# Shaping a minibinder for a DinB-like protein

An arginine stands on one helix of the target, a DinB-like domain-containing protein from unclassified Acidobacteriota, with a methionine and two glutamates close by. A second helix and a proline-bearing loop make up most of the remaining site. The structures described here, and every gain or loss in binding, are the predictions of a computational model rather than measurements.

Target sequence: MKRPEAGEYAESYANYISKVPGTDILSVLEAQRLQMLHLFAGRSERDGSFRYAAGKWTVKEVLGHITDTERIFAYRALRIGRGDMTPLPGFEQDDFVRNGGFAARTLADLAEEFGAVRSASIALFRSFDEEAWSRRGIASQKEVTVRALGFVTAGHQIHHRMILEERYFPAIPRA

Starting binder: SDADEIDELFLELQGIIVSILGLLKKYKASDEIIKKLLEIDSPLTKLQIEFNKERGDDDDDDY

Structure prediction before any mutation:
Amino acid sequence: MKRPEAGEYAESYANYISKVPGTDILSVLEAQRLQMLHLFAGRSERDGSFRYAAGKWTVKEVLGHITDTERIFAYRALRIGRGDMTPLPGFEQDDFVRNGGFAARTLADLAEEFGAVRSASIALFRSFDEEAWSRRGIASQKEVTVRALGFVTAGHQIHHRMILEERYFPAIPRA
Amino acid sequence: SDADEIDELFLELQGIIVSILGLLKKYKASDEIIKKLLEIDSPLTKLQIEFNKERGDDDDDDY
Repeated sequence: MKRPEAGEYAESYANYISKVPGTDILSVLEAQRLQMLHLFAGRSERDGSFRYAAGKWTVKEVLGHITDTERIFAYRALRIGRGDMTPLPGFEQDDFVRNGGFAARTLADLAEEFGAVRSASIALFRSFDEEAWSRRGIASQKEVTVRALGFVTAGHQIHHRMILEERYFPAIPRA
Repeated sequence: SDADEIDELFLELQGIIVSILGLLKKYKASDEIIKKLLEIDSPLTKLQIEFNKERGDDDDDDY
């Protein structure tokens, strides 16, 4: 296990990757599954509907976004890791959230989906040999390796967890 | 800077927690022990966030 080199990812991913501890990305991803389920286990449906300011996502929408984005990153990792060099499209995260139907789902249901998606991602990443981890492809018009996608998956979760802990949870009114 | 060293140590601490969680799972530790480690992990993350706010490093936009 090693960290992606600077040439393995676009500059826009550097901030996510810098948040990830160590070199054992599989252990990080497994710990994050537990950490995220723990983070939401004590949260109410009211907490799930909270947004800290006008125009910002709700807690449910942030969680849905994390899960949707992981599906995209895992899809990219799958195709690139299998040697498919087809350039892969980007996506409009605001449209996905707008059309995600997250408000109609319970926070517990959304957390369960995250856990299932993370388990599938871990199984995929664990299946790769060093050649697959090092494969380079194009996603959203930028070069990326499978290894970088693994680290970005972890870093993206950390980014949003810290925003939830900093901006959302402390601001929720107590009953 | 000292503030940068503190940030690096928080990152290392997160890595140690990840390692302990992984070993507890491999050892097949009880759910209670794993839950207690997660209960320790959460306030350490909150402390890191508080330090970042105190030093004036506001986070990136939500997206």

The 63-residue binder has two helices and an acidic tail. Its first helix runs from the target's Pro21 past Ala31 to Leu34, while its second reaches from the target's His38 across Arg161 and Met162 to Glu165 and Glu166. Each candidate changes the working design, the best binder so far, which is initially the starting sequence.

## 1. Position 60

The first candidate has asparagine in place of Asp60, a tail residue that grazes the target's Arg167. Predicted binding is essentially unchanged, and the working design stands. The asparagine finds no steady partner, suggesting that this charge contributes little.

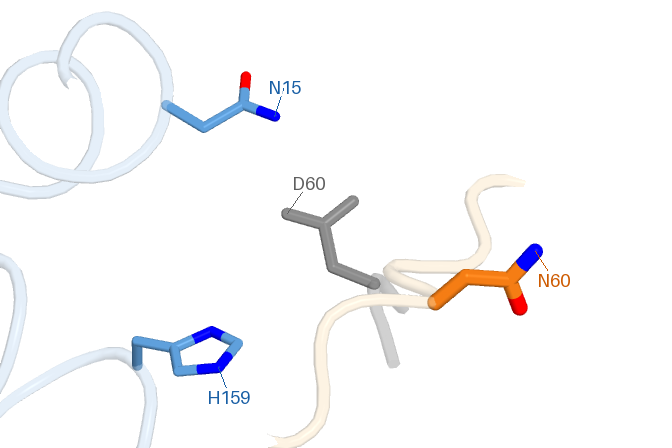
Asparagine in place of Asp60 near the target's Asn15 and His159, with the old side chain gray, the new one orange and target residues blue. Throughout, dashed lines are the polar contacts of just the one model drawn; only those that persist from model to model count as bonds in the text.

## 2. Position 35

Glutamate goes in place of Lys35, which lies on the second helix without a lasting target contact. The change is predicted to improve binding and enters the working design.

The glutamate only brushes the target's His38, but contacts shift along the helix. Binder Asp41 now rests against the target's Gln35, binder Ser42 hydrogen-bonds to Glu165, and binder Thr45 trades Arg161 for Met162, while binder Lys46 and Asp62 lose contacts. The charge reversal may help by seating the helix differently.

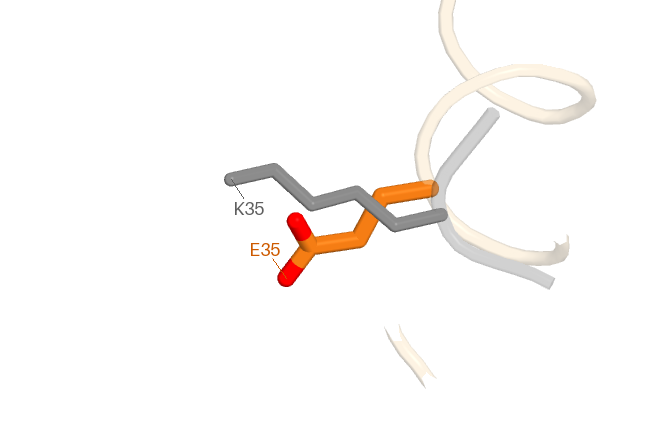
Glutamate in place of Lys35, with no target residue close enough to draw.

## 3. Position 53

This candidate puts glutamine in place of Lys53, which lies against the target's Glu166 and forms a salt bridge with it. Predicted binding is reduced, so lysine stays. Glutamine hydrogen-bonds to Glu166, but the new contacts of binder Asp41, Ser42 and Thr45 disappear. A neutral partner seems to hold this end of the helix less well than an opposite charge.

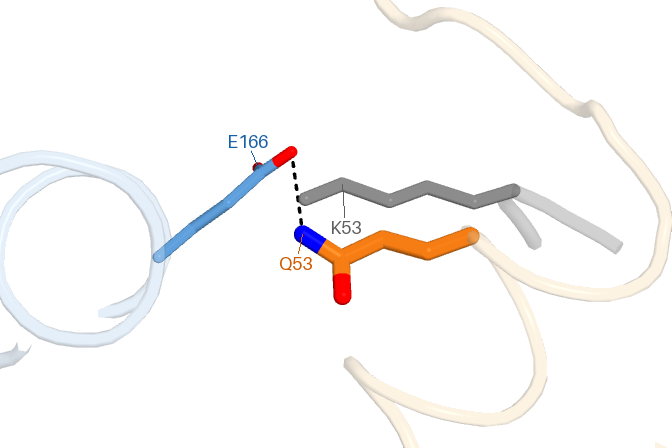
Glutamine in place of Lys53 beside the target's Glu166.

## 4. Positions 21, 25, 35 and 38

Glutamines stand in place of Leu21 and Lys25, aspartate in place of Glu35, and valine in place of Leu38. The old residues collectively touch the target's Ala31, Leu34, Gln35 and His38. Predicted binding is greatly reduced, and the candidate is dropped.

Binder Asp35 hydrogen-bonds to the target's His38 and binder Val38 keeps the leucine's partners, but position 21 loses the target's Gln35 and position 25 loses Leu34. Thinner nonpolar cover over this helix is a plausible cause, though no single change can be blamed.

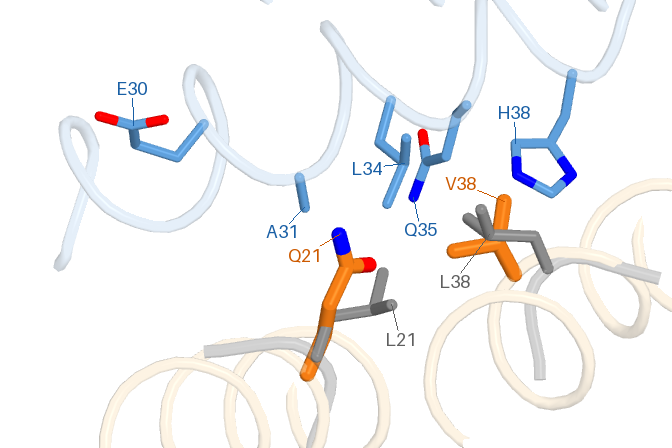
Valine in place of Leu38 and glutamine in place of Leu21, with the target's Glu30, Ala31, Leu34, Gln35 and His38.

## 5. Position 62

Here the tail carries isoleucine in place of Asp62, which hydrogen-bonds to the target's Tyr16. This is predicted to impair binding and is not adopted. Isoleucine cannot make that bond and only skims the target's Gln93, His160 and Ile163. Contacts at binder positions 41, 42 and 45 also lapse, so the cost may not arise in the tail itself.

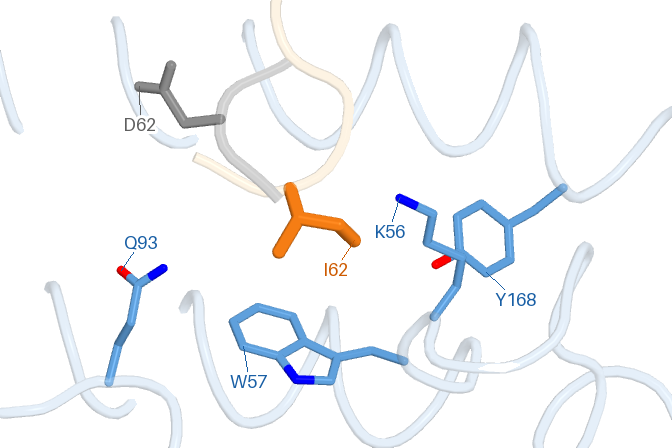
Isoleucine in place of Asp62 near the target's Lys56, Trp57, Gln93 and Tyr168, with the old binder laid onto the new pose.

## 6. Position 41

Asp41, on the second helix, hydrogen-bonds to the target's Gln35 and forms a salt bridge with Arg161. With asparagine in its place, predicted binding is about the same, and aspartate is retained. The asparagine loses both bonds but still leans on Gln35, while binder Thr45 gains a hydrogen bond to Arg161. That substitute may explain why the salt bridge is dispensable.

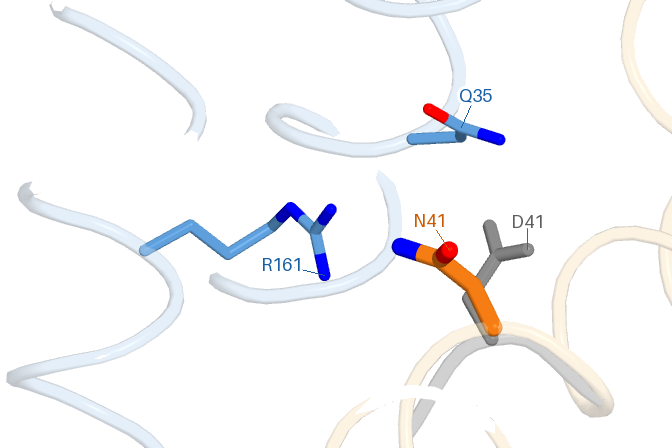
Asparagine in place of Asp41, with the target's Gln35 and Arg161.

## 7. Positions 25, 39, 61 and 63

Serines go in place of Lys25 and Asp61, glutamine in place of Glu39, and phenylalanine in place of Tyr63. On the target, Lys25 covers Leu34, Asp61 pairs with Arg167, Glu39 grazes His38, and Tyr63 meets Trp57 and His160. The set is predicted to impair binding severely and is discarded.

Phenylalanine keeps the tyrosine's partners, but the serines give up the Leu34 contact and the salt bridge. Binder Thr45 also leaves the target's Met162 and Glu165. These losses may add up.

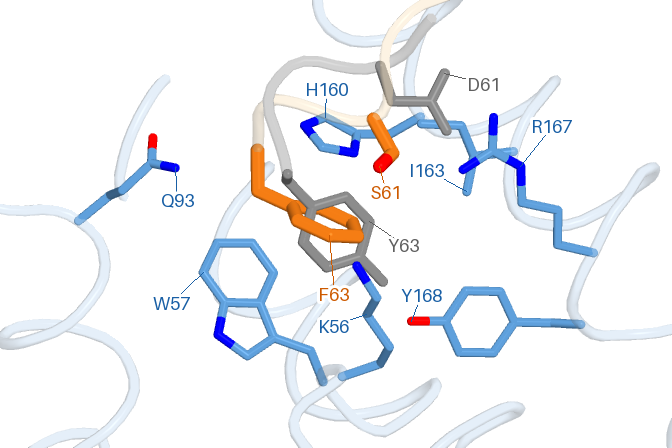
Phenylalanine in place of Tyr63 and serine in place of Asp61, among target residues including Trp57, Gln93, His160 and Arg167.

## 8. Position 53

Alanine is tried in place of Lys53, the salt-bridge partner of the target's Glu166. Predicted binding is reduced, and the working design keeps its lysine. Alanine scarcely reaches Glu166, and the same second-helix contacts lapse as with glutamine. Both results point to the value of a long, positive side chain here.

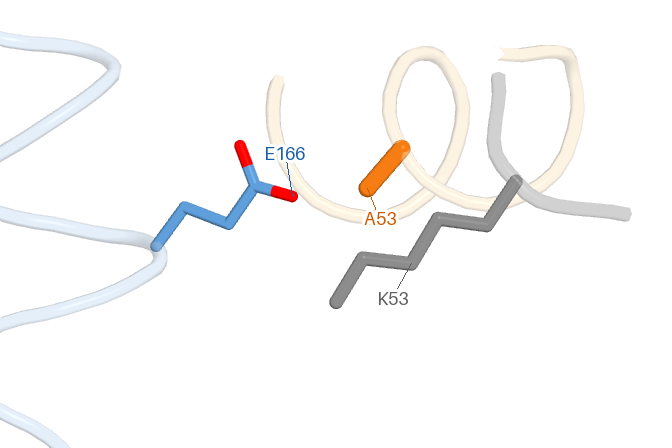
Alanine in place of Lys53, facing the target's Glu166.

## 9. Position 52

The next candidate has serine in place of Asn52, a second-helix residue in slight contact with the target's Met162. The change is predicted to impair binding and is set aside. Serine has no steady target contact, and binder Asp41 and Thr45 lose packing. The asparagine may help position the helix, since its own light touch hardly explains the result.

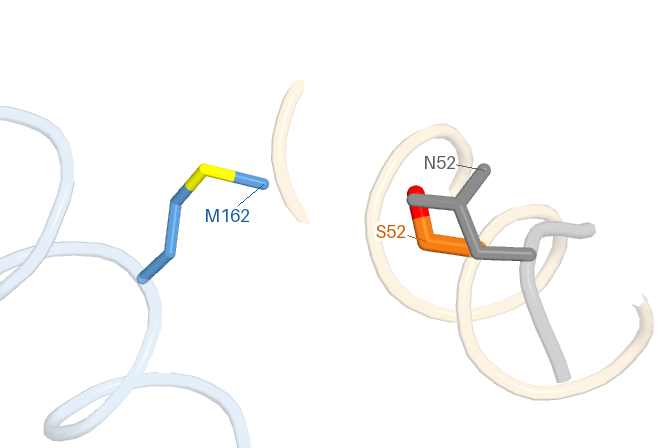
Serine in place of Asn52 near the target's Met162.

## 10. Positions 15, 21, 35 and 49

This candidate has alanine in place of Gly15, isoleucine in place of Leu21, methionine in place of Glu35, and leucine in place of Ile49. Gly15 and Glu35 lightly touch the target's Pro21 and His38 respectively; Leu21 meets its Ala31 and Gln35, and Ile49 spans its Met162, Glu165 and Glu166. Predicted binding is sharply reduced, and nothing is kept.

Alanine and methionine make closer contact, but position 21 loses the target's Gln35, position 49 loses Glu165, and binder Leu38 leaves His38. Side-chain shape may matter more here than added hydrophobicity.

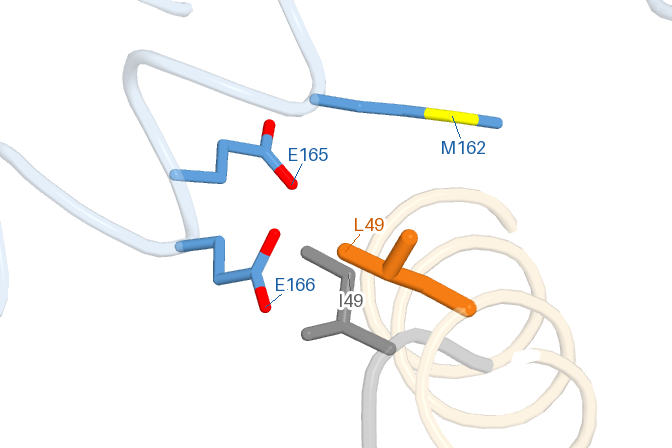
Leucine in place of Ile49, with the target's Met162, Glu165 and Glu166.

## 11. Positions 39, 45, 46 and 62

Aspartate goes in place of Glu39, methionine in place of Thr45, arginine in place of Lys46, and isoleucine in place of Asp62. On the target, Glu39 grazes His38, Thr45 lies on Met162 and Glu165, Lys46 brushes Glu165, and Asp62 bonds to Tyr16. Predicted binding is improved, and all four changes join the working design.

Binder Asp39 hydrogen-bonds to the target's His38. Binder Met45 spans Arg161, Met162 and Glu165, its flexible, nonpolar chain suiting their exposed carbon atoms. Binder Arg46 forms a salt bridge with Glu165, although it approaches the like-charged Arg43. Binder Ile62 only skims His159 and was unfavorable alone, so the helix changes probably supply the gain, in unknown shares.

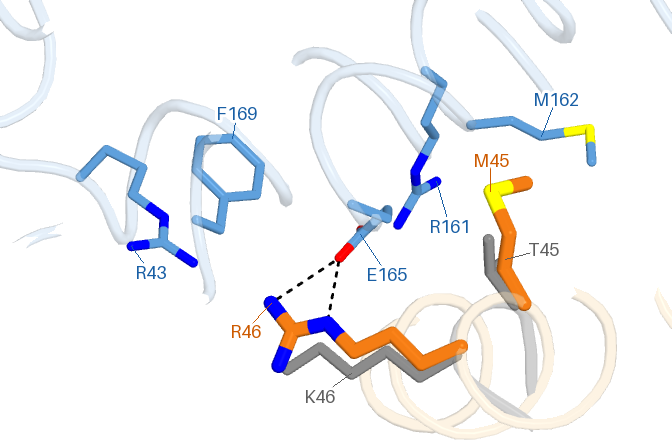
Methionine in place of Thr45 and arginine in place of Lys46, with the target's Arg43, Arg161, Met162, Glu165 and Phe169.

## 12. Position 63

Arginine is put in place of the terminal Tyr63, which by now has no steady target contact. Predicted binding is effectively unchanged, so tyrosine remains. The new residue hydrogen-bonds to the target's His160 through backbone, an interaction that apparently adds little.

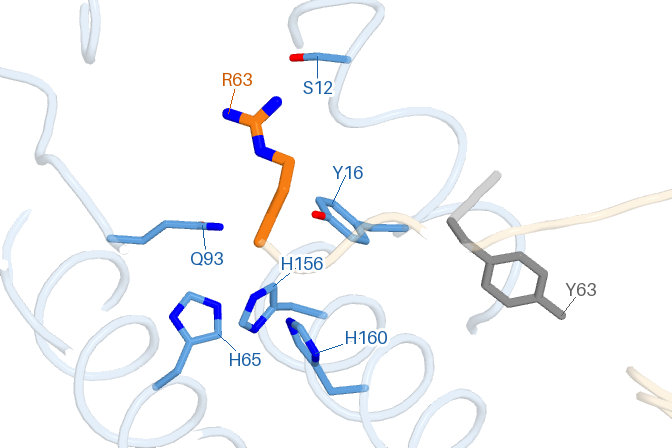
Arginine in place of Tyr63 near the target's Tyr16, Gln93 and His160, with the old binder laid onto the new pose.

## 13. Positions 14, 38, 45 and 62

The changes are lysine in place of Gln14, isoleucine in place of Leu38, threonine in place of Met45, and aspartate in place of Ile62. Gln14 touches the target's Pro21; Leu38 sits among its Leu34, Gln35 and His38; Met45 covers its Arg161, Met162 and Glu165; and Ile62 skims its His159. Together they are predicted to impair binding and are not carried forward.

Positions 14, 38 and 62 keep their partners, but threonine falls short of the target's Arg161, and binder Asp41 loses its bond to Gln35. This fits a role for Met45 without isolating it.

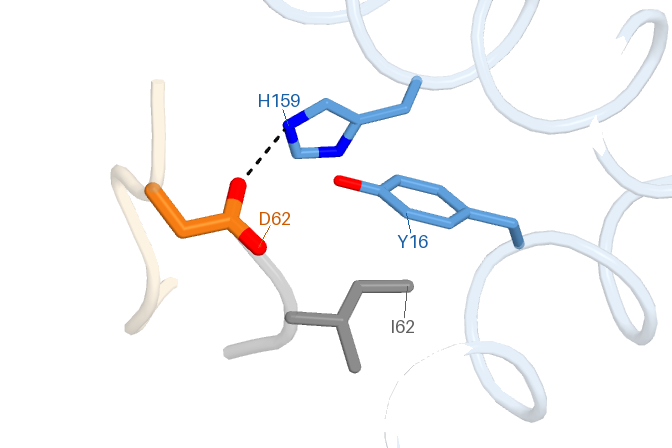
Aspartate in place of Ile62 near the target's Tyr16 and His159, with the old binder laid onto the new pose.

## 14. Positions 21, 41, 49 and 63

Tryptophan stands in place of Leu21, serine in place of Asp41, tyrosine in place of Ile49, and arginine in place of the unengaged Tyr63. On the target, Leu21 touches Ala31 and Leu34, Asp41 links Gln35 and Arg161, and Ile49 spans Met162, Glu165 and Glu166. Predicted binding is reduced by a wide margin, leaving the working design as it was.

The arginine pairs with the target's Asp94 and the tryptophan reaches Glu30. However, serine gives up Gln35, binder positions 45 and 49 lose Glu165, and binder Lys25 leaves Leu34. The bulky rings may disturb the seating of both helices.

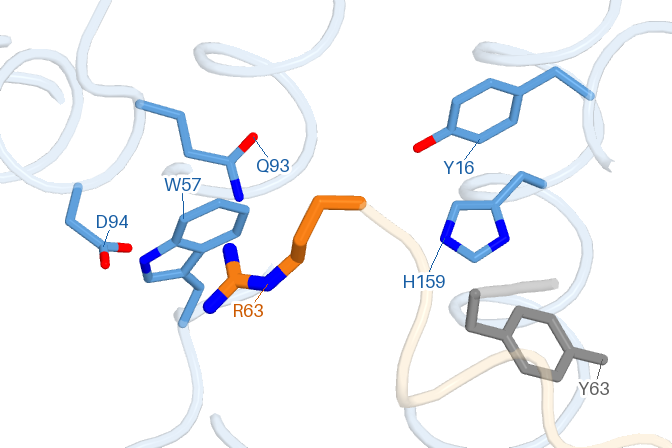
Arginine in place of Tyr63 near the target's Tyr16, Trp57, Gln93 and Asp94, with the old binder laid onto the new pose.

## 15. Position 46

Methionine is tried in place of Arg46, which pairs with the target's Glu165 close to its Arg43. Predicted binding is nearly unchanged, and arginine stays. Methionine still lies against Glu165 but removes both the attraction and the repulsion, which may roughly cancel.

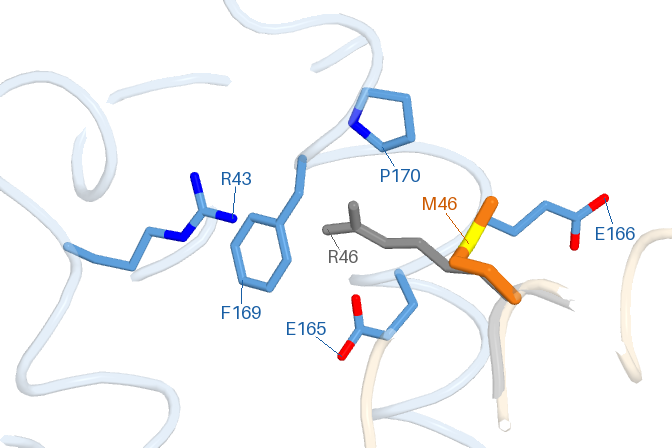
Methionine in place of Arg46, with target residues including Arg43, Glu165 and Phe169.

## 16. Positions 11, 25, 42 and 46

This candidate has phenylalanine in place of Leu11, arginine in place of Lys25, alanine in place of Ser42, and lysine in place of Arg46. On the target, Leu11 touches Pro21, Lys25 covers Leu34, Ser42 hydrogen-bonds to Arg161 and Glu165, and Arg46 pairs with Glu165. The combination is predicted to impair binding and is dropped.

Phenylalanine extends to the target's Lys19 and Val20, and the new arginine pairs with Glu30. Against this, the serine's bonds vanish, as do the salt bridges from binder positions 46 and 53. A weakened polar network on the second helix may outweigh the gains.

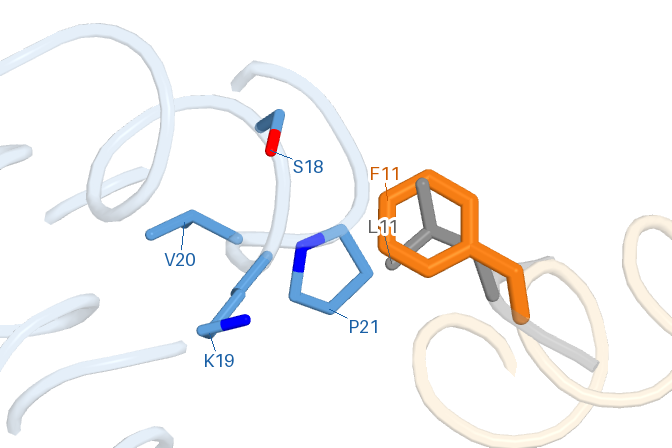
Phenylalanine in place of Leu11, with the target's Ser18, Lys19, Val20 and Pro21.

## 17. Position 38

Phenylalanine goes in place of Leu38, which nestles among the target's Leu34, Gln35 and His38. Predicted binding is reduced, so leucine is retained. The ring keeps the same partners, but binder Asp41 loses packing against the target's Gln35 and binder Met45 leaves Glu165. It may fit this spot less well and displace the helix.

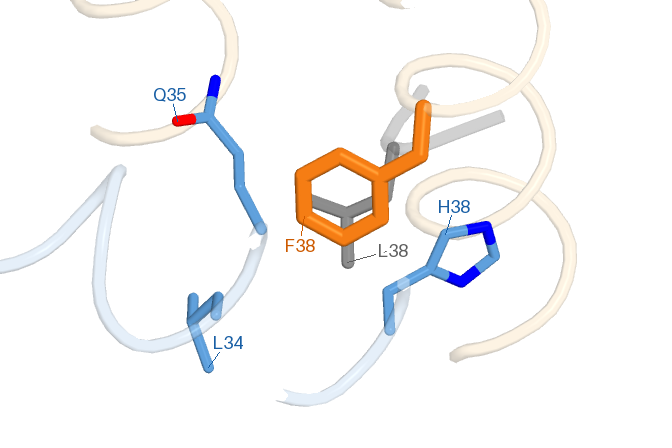
Phenylalanine in place of Leu38, with the target's Leu34, Gln35 and His38.

## 18. Position 46

Lysine is put in place of Arg46, which sits between the target's Glu165 and Arg43. Predicted binding is much the same, and the working design stands. Lysine makes only glancing contact with Glu165 and no longer approaches Arg43. As with methionine, the salt bridge appears expendable, which suggests that the loss in candidate 16 came from its other changes.

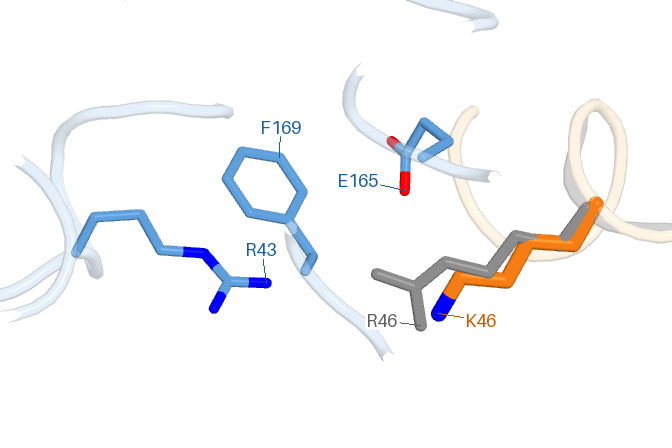
Lysine in place of Arg46, with the target's Arg43, Glu165 and Phe169.

## 19. Positions 11, 25, 39 and 63

Isoleucine stands in place of Leu11, tyrosines in place of Lys25 and Asp39, and phenylalanine in place of Tyr63. The first three old residues meet the target's Pro21, Leu34 and His38 respectively, while Tyr63 has no steady partner. These changes are predicted to impair binding and are not adopted.

Phenylalanine settles against the target's Trp57 and His160. Yet binder Tyr25 scarcely reaches Leu34, binder Tyr39 touches His38 without a hydrogen bond, and binder Met45 leaves Glu165. Extra tail contact apparently fails to offset losses along the helices.

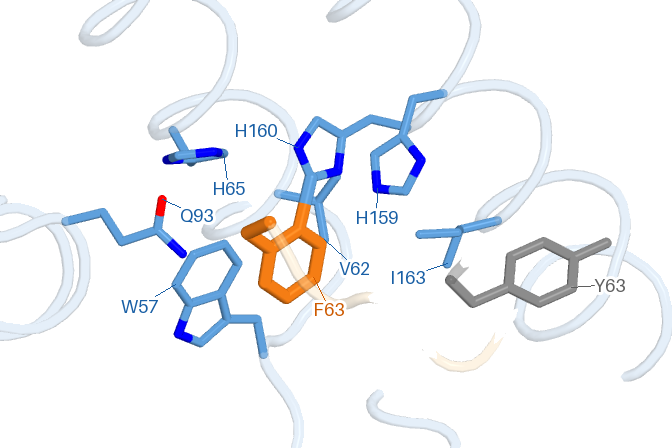
Phenylalanine in place of Tyr63 near the target's Trp57, Gln93 and His160, with the old binder laid onto the new pose.

## What the target wants from a binder

The best design is candidate 11, which differs from the start by Glu35, Asp39, Met45, Arg46 and Ile62. Its predicted binding is improved over the starting binder, and its interface is modelled with confidence.

Final binder: SDADEIDELFLELQGIIVSILGLLKKYKASDEIIEKLLDIDSPLMRLQIEFNKERGDDDDDIY

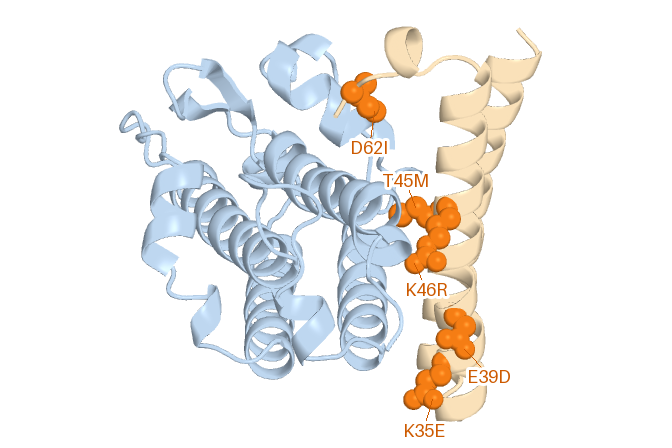
The whole final complex, with the target pale blue, the binder pale orange and side chains that differ from the start as orange spheres.

The predictions favor an interface carried by the two helices. On the first, binder Leu11 and Gln14 meet the target's Pro21, while Val18, Leu21 and the long chain of Lys25 cover the stretch from Ser27 to Leu34. Every candidate altering position 21 or 25 fares worse, although neither is changed alone.

On the second helix, the predictions favor leucine at binder position 38 and acidic residues at 35 and 39, beside the target's His38. Aspartate or asparagine serves at 41, and Ser42 supplies hydrogen bonds. Nonpolar Met45 and Ile49 cover the patch around the target's Met162, though their support comes from combined changes. Asparagine is preferred to serine at 52, and lysine at 53 to pair with the target's Glu166. Position 46 accepts arginine, lysine or methionine.

The predictions argue against removing the charge at binder position 53, placing phenylalanine at 38 and, less certainly, putting large rings at 21 or 49. They also give little reason to trade helix contacts for new ones in the tail, whose partners keep shifting and which has no firm hold in the final complex.